Residue replacements in a minibinder against an ArsR family regulator

The target is an ArsR family transcriptional regulator from Bacteroidota.

Target sequence: MTDTNMELRSIEKATSAIADKYRLSILMQLAKQETMTSSDVQELTGLSQPCVSHHVKQLTDSGLVEAQKEGRNLFLRLNKPALQELGEFLKNLG

Starting binder sequence: SPEEREMHFVVRFFKVVNLGVRALRPRRLTQARVDSFLAELDELERAAAERLGGVDPEAVARLRAAMRRLRRRIERARRRAPA

This is the structural model for those sequences.
């Protein structure tokens, strides 16, 4: 019961984050190229930097994307375990 | 384009799953949320049946199975709701 309730909150955040064309595009591109910077996201989406920051924050807050600072750059990567957990939820709903 | 339609379908699928999960959270289950979820689920199943050119049939089948399981869980929760 308690684990299921916490799982539902996590799944709610993840599904909300995926349910946007820009964020889905970012996730799909990260599946292809391992990492992206904020500039890569801006180039992919055509969005202004404040909009990019908003979408990146939604993705990192959801747990689906991790941001790692390396030197002057912020690199984004998929959180593959989190995506696997979402997949297991969808397969086992109940 | 086919890619845009496929993308739109995936976005809609996750919107429907999000709506269902929100309905299952404590103190969030209302008749309005259940009705909204069931209506969106029916529409999504209709869209899946109309053929999605670039969508993998196995992936579609798995998504439909997930949708059926979520529907069942919401209907079960509705039956347990206080009168």
């Amino acid at each position: 019961m308690t684990d299921t309730n916490m799982e539902l909150r996590s799944i709610e955040k993840a599904t909300s984050a995926i349910a946007d064309k820009y964020r889905l595009s970012i996730l799909m591109q990260l599946a292809k190229q391992e990492t992206m910077t904020s500039s890569d996201v801006q180039e992919l989406t055509g969005l202004s930097q404040p909009c990019v920051s908003h979408h990146v924050k939604q993705l990192t807050d959801s747990g689906l994307v991790e941001a790692q600072k390396e030197g002057r750059n912020l690199f984004l990567r998929l959180n593959k375990p989190a995506l696997q957990e979402l997949g297991e939820f969808l397969k086992n709903l109940g | 384009s086919p890619e845009e339609r496929e993308m739109h379908f995936v976005v809609r699928f996750f919107k429907v799953v999000n709506l269902g999960v929100r309905a299952l959270r404590p103190r969030r289950l209302t008749q309005a949320r259940v009705d909204s979820f069931l209506a969106e689920l029916d529409e999504l199943e209709r869209a899946a049946a109309e053929r999605l050119g670039g969508v993998d049939p196995e992936a579609v089948a798995r998504l439909r199975a997930a949708m059926r399981r979520l529907r069942r869980r919401i209907e079960r929760a509705r039956r347990r709701a206080p009168a």

All structures and outcomes described here are predictions from a model, and none has been checked by experiment.

1. What happens when the starting binder, our first template, receives R22N in helix 1 and R69F in helix 3? The pair is predicted to destabilize the complex greatly. In the template, R22 forms a salt bridge with target E12, while R69 rests against target L93 and hydrogen-bonds to its backbone. Asparagine has no charge and a phenylalanine side chain cannot donate that bond, so either loss could matter. The variant cannot be placed reliably on the target and is dropped.

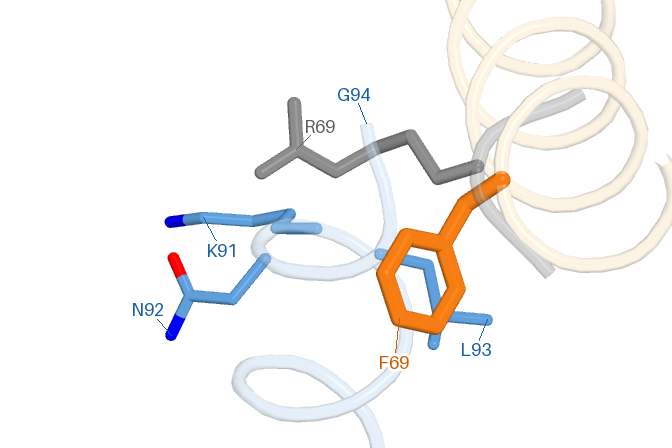
R69F is shown with target K91, N92, L93 and G94, with the old side chain in gray, the new one in orange and target residues in blue. These views use one predicted model apiece and draw its polar contacts as dashes; the text counts only contacts that most of the models share.

2. Does R72F, alone in helix 3, make a difference? Predicted stability stays about the same, and the template is kept. Neither side chain makes lasting contact with the target. Nearby, binder R69 loses its hydrogen bond to the backbone of target L93, which suggests that this particular bond is dispensable.

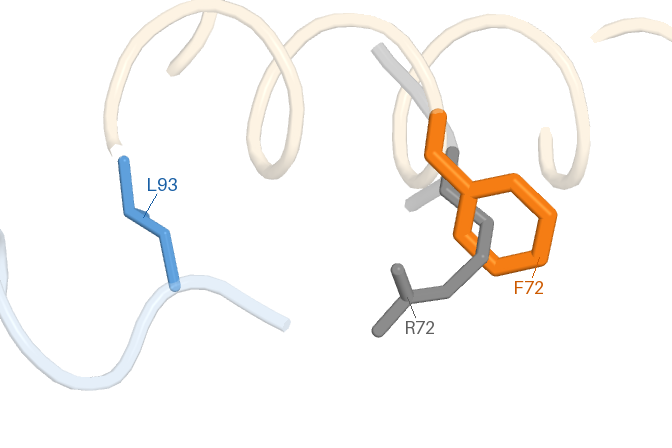
R72F is shown with target L93.

3. How does the binder fare with F13I in helix 1 and R73Y in helix 3? This round is predicted to destabilize the complex and is not carried forward. F13 lies against target L90, whereas the smaller isoleucine finds no steady partner. Position 73 trades target G94 for L93, and binder V21 loses contact with target F89. Thinner hydrophobic packing is a plausible cause, though neither replacement is tested alone.

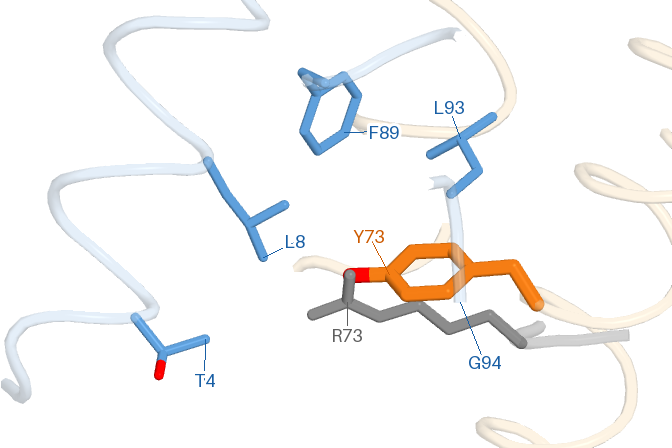
R73Y appears among target T4, L8, F89, L93 and G94.

4. What if R22N is paired with R73S? Severe destabilization is predicted, so the template stands. The replacements remove the arginines that pair with target E12 and touch target G94, and no dependable bound arrangement emerges. Sharing R22N with round 1 casts suspicion on that replacement, but both rounds also change a second residue.

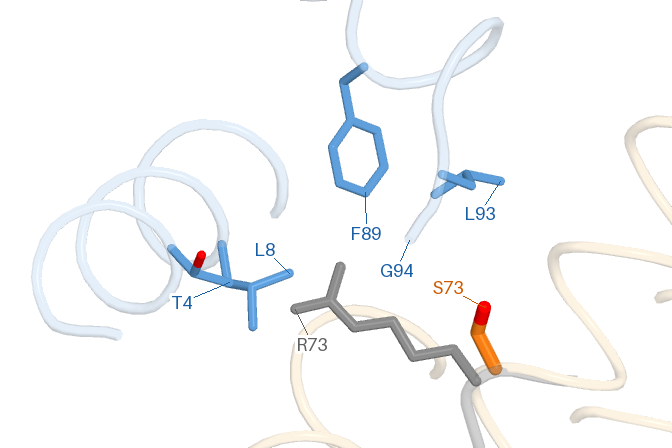
R73S is shown with target T4, L8, F89, L93 and G94, with the variant laid onto the template's pose.

5. What do V11Y and R22I do together in helix 1? They leave the complex about as stable as before in the prediction, and neither is adopted. Y11 keeps valine's contacts with target A19 and D20 and reaches K21 and L24 too. I22 still touches target E12 but cannot form a salt bridge. Binder F14 and K15 lose target A19, and binder R73 loses target G94. The tyrosine's broader packing may offset these losses; in this combination, at least, the salt bridge at position 22 is not essential.

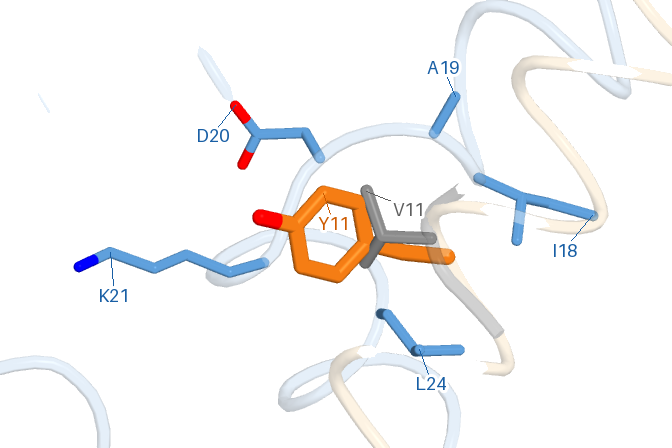
V11Y is shown beside target I18, A19, D20, K21 and L24.

6. What follows from M7H in helix 1 and A39R in helix 2? The pair is predicted to stabilize the complex and becomes the template. Methionine lies against target L24 and M28. Histidine keeps L24, adds target K21, and hydrogen-bonds to the K21 backbone and to target S25. Elsewhere, binder R25 meets target R9 and binder R76 bonds to the backbone of target G94, while binder R69 loses its bond to target L93 and binder R73 leaves G94. Position 39 has no steady target contact, so histidine, a ring that can both pack and hydrogen-bond, is the likelier contributor, although this round cannot separate the two.

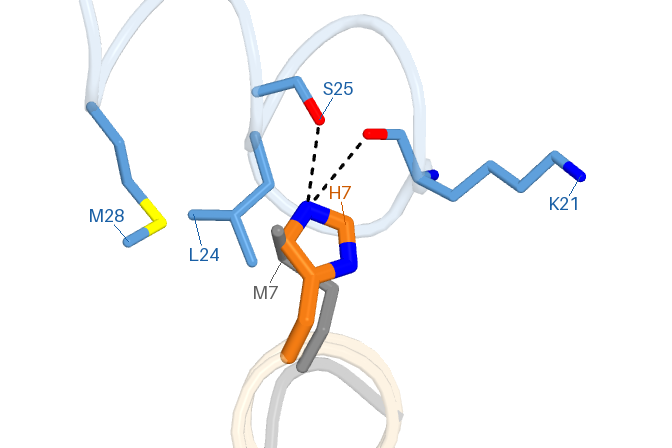
M7H is shown with target K21, L24, S25 and M28.

7. How does this template respond to V17L in helix 1 and R69H in helix 3? The complex is predicted to be destabilized, and both are discarded. L17 touches target T15 and L90, just as valine does. In this template, R69 hydrogen-bonds to the backbones of target L90 and K91; the shorter histidine bonds to that of L93 instead. Binder R76 also loses its bond to target G94. A poorer hold on the target's C-terminal end may be responsible, though leucine's extra bulk could contribute.

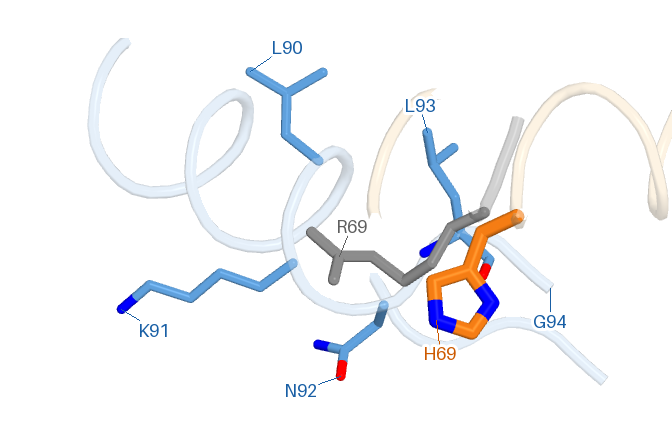
R69H appears beside target L90, K91, N92, L93 and G94.

8. Where do H7Q and P26A, in helix 1 and the loop after it, leave the design? Its predicted stability is essentially unchanged, so the template remains. Glutamine gives up histidine's hydrogen bonds and sits against target L24 and M28, as methionine does. Alanine loses proline's contact with target N5, while binder R25 gains packing with target L8 and E12. These changes may cancel, or the bonds from H7 may matter less than round 6 suggests.

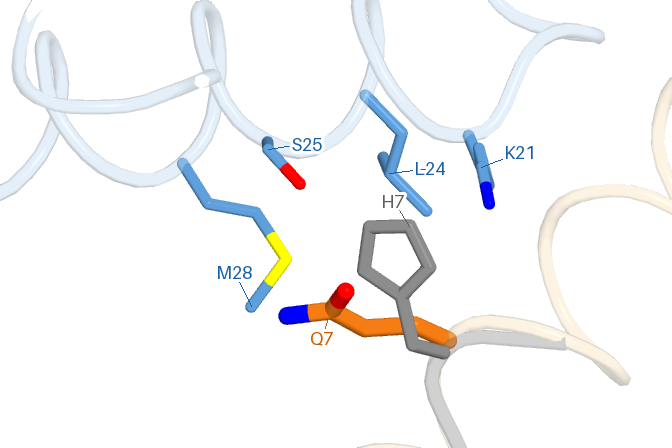
H7Q is shown with target K21, L24, S25 and M28.

9. What is the effect of V11N alone, in helix 1? It is predicted to destabilize the complex sharply, and valine stays. In the template, V11 fits against target A19, D20 and L24. Asparagine exchanges that packing for a hydrogen bond to the D20 backbone, and binder F14 loses contact with target T15. A polar amide must shed water to enter an interface, and the new bond probably cannot repay both that cost and the lost packing.

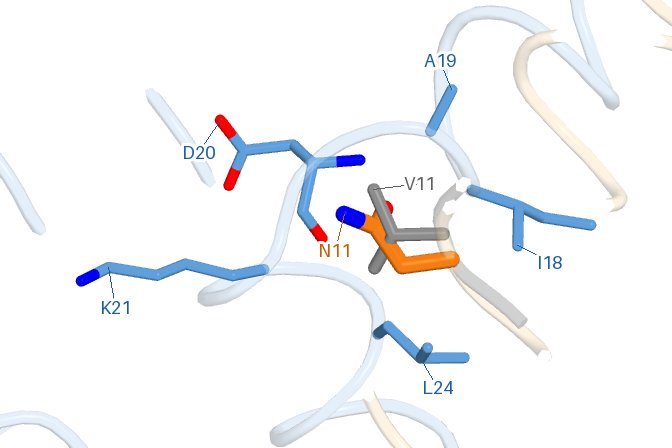
V11N is shown beside target I18, A19, D20, K21 and L24.

10. What about E6L, near the start of helix 1? This replacement is predicted to stabilize the complex greatly, and it joins the template. Neither residue touches the target steadily, so the contacts do not explain the gain. Leucine favors helices and removes a charge, so it may steady the segment that carries binder H7 and V10.

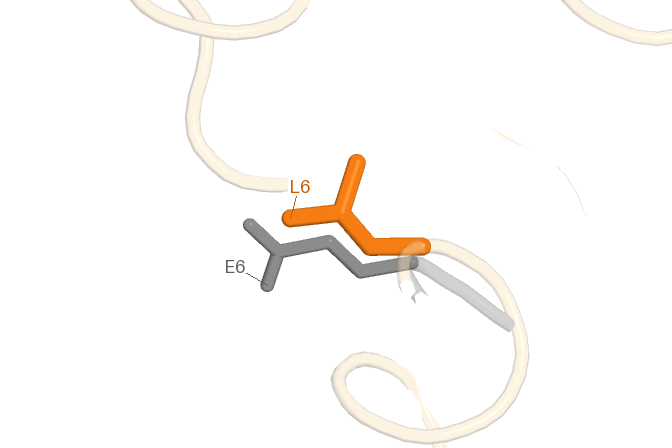
E6L is shown with no target residue close enough to be drawn.

11. Does M67I, a swap between hydrophobic residues in helix 3, matter? The model predicts that it strongly destabilizes the complex, so methionine is retained. Neither side chain has a lasting target contact that could account for this. Isoleucine branches next to the backbone and is less flexible than methionine, so it may fit poorly among the binder's own helices.

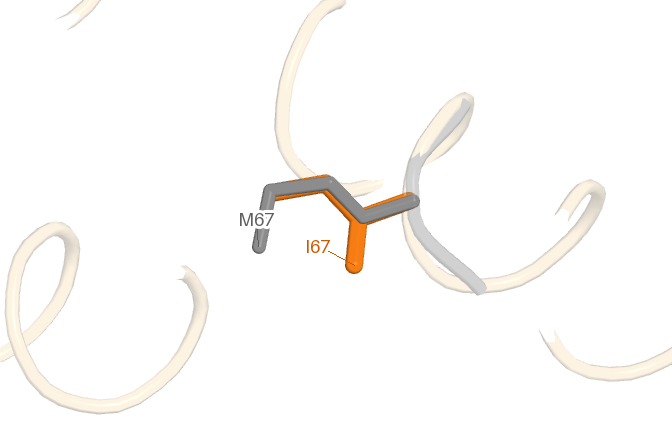
M67I is shown with no target residue near enough to include.

12. What comes of R62A, also in helix 3? It is predicted neither to stabilize nor to destabilize the complex appreciably, and the template keeps R62. Neither arginine nor alanine engages the target, which is consistent with a position that tolerates a much smaller side chain.

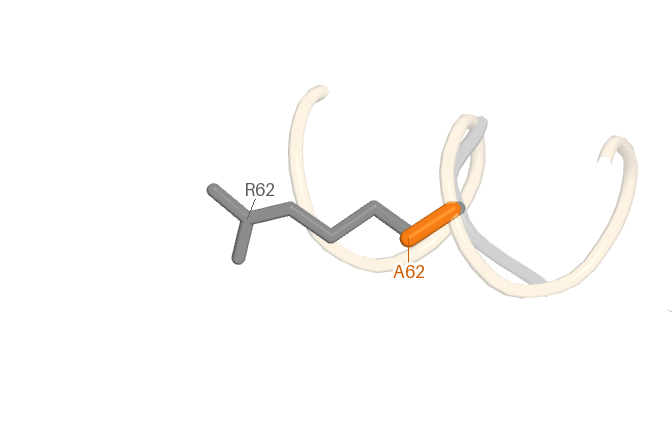
R62A is shown with no target residue within drawing range.

13. How do R69E and R73N, a turn apart in helix 3, affect the complex? They are predicted to destabilize it and are set aside. R69 lies along target K91 and L93 and bonds to the K91 backbone, whereas glutamate only grazes them and cannot donate a hydrogen bond to a backbone carbonyl. N73 sits more closely against target L93 and G94 than arginine does and bonds to the L93 backbone, while binder P26 loses target N5. The loss at position 69 may outweigh the gain at 73, though the two are not separated.

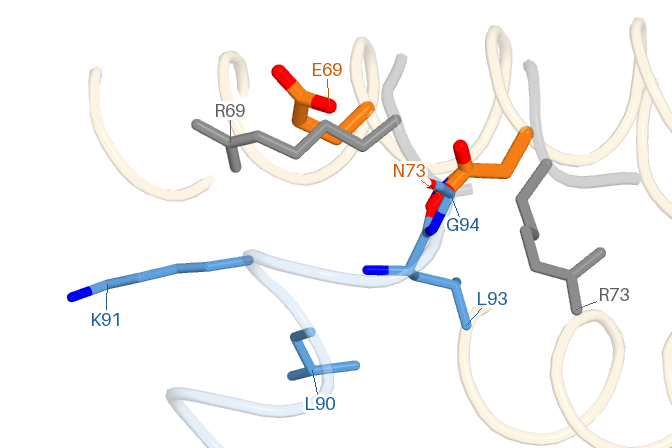
R69E and R73N are shown with target L90, K91, L93 and G94.

14. What happens when the loop replacement P26A is combined with I74F in helix 3? Together they are predicted to stabilize the complex, and both enter the template. The contacts offer no explanation: alanine again gives up target N5, and position 74 has no steady partner on the target before or after. Phenylalanine might improve the binder's internal packing, or alanine might relax the loop, but neither is tried alone.

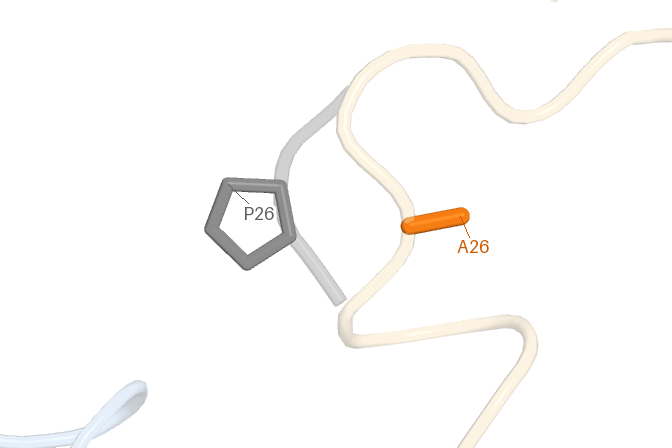
P26A is shown with the old binder laid onto the new pose and no target residue close enough to be drawn.

15. Do F13Y and L24A, both in helix 1, shift the balance? Predicted stability holds roughly level, and the template is unchanged. F13 only brushes target L90 here, and tyrosine brushes both L90 and L93. Alanine at binder position 24 loses a faint contact with target L8. Binder R72 gains contact with target G94 and binder R76 bonds to the backbone of target L93, while binder H7 loses its bonds to target K21 and S25. Gains at one end of the interface may balance losses at the other.

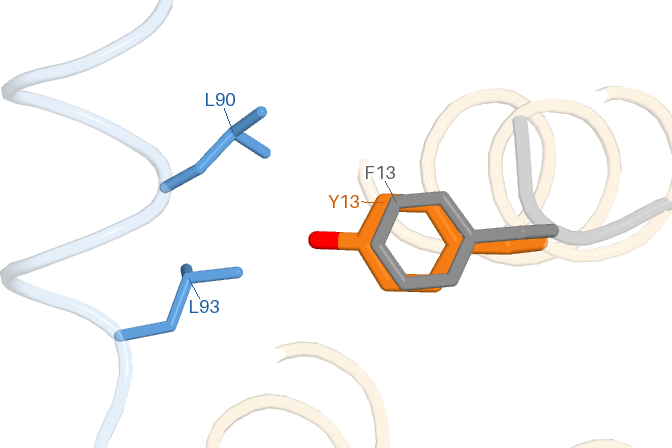
F13Y is shown beside target L90 and L93.

16. What results from N18D and R22E in helix 1? The prediction is a destabilized complex, so neither is kept. D18 retains asparagine's hydrogen bond to target T15 and its packing with T15 and S16, but its backbone bond moves from target E12 to S16. E22 loses the salt bridge to target E12. Both new carboxylates lie near that negatively charged glutamate, making repulsion a likely cause.

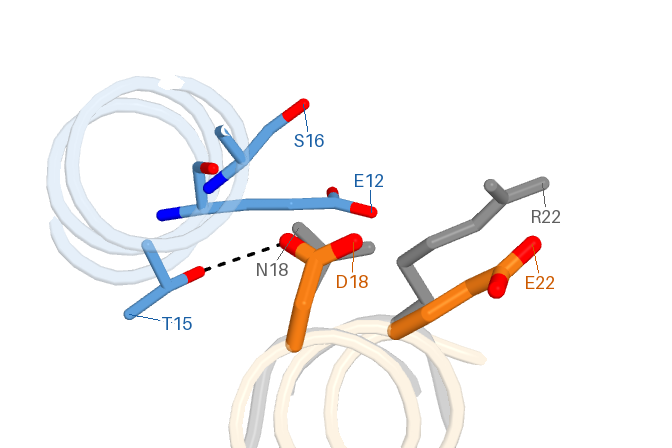
N18D and R22E are shown with target E12, T15 and S16.

The best design overall is the template from round 14, which carries E6L, M7H, P26A, A39R and I74F. It is predicted to form a far more stable complex than the starting binder, and its interface is modelled with confidence.

Final binder sequence: SPEERLHHFVVRFFKVVNLGVRALRARRLTQARVDSFLRELDELERAAAERLGGVDPEAVARLRAAMRRLRRRFERARRRAPA

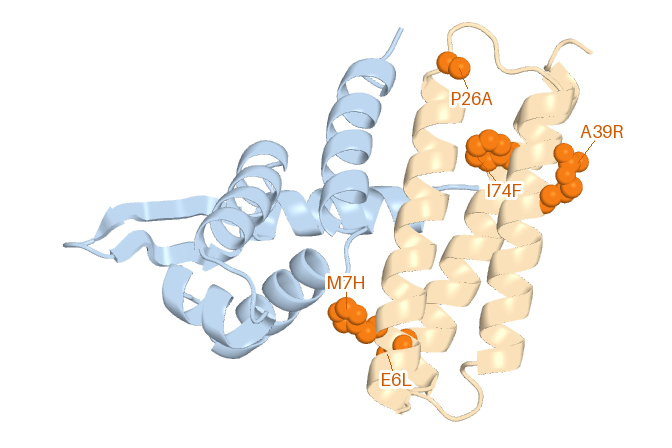
The whole final complex is shown with the target in pale blue, the binder in pale orange and the side chains that differ from the start as orange spheres.

The predictions favor a binder whose first helix presents a hydrophobic face. Binder V10 and V11 cover target L24, F14 and V17 meet target T15 and L90, and V21 reaches target L8, I11 and F89. Polar groups complete this face: binder H7 bonds to target K21 and S25, although those bonds appear dispensable, and binder N18 bonds to target E12 and T15. Binder R22 and R25 supply positive charge opposite target E12. In helix 3, binder L70 rests on target L93, and the long hydrogen-bond donors R69 and R76 reach the target's C-terminal backbone.

Within the binder, the predictions argue against asparagine at 11 and, on the evidence of paired replacements, against acids at 18 and 22, asparagine at 22, and giving up arginine at 69. They also strongly favor leucine over glutamate at 6 and methionine over isoleucine at 67, even though neither position is in steady contact with the target.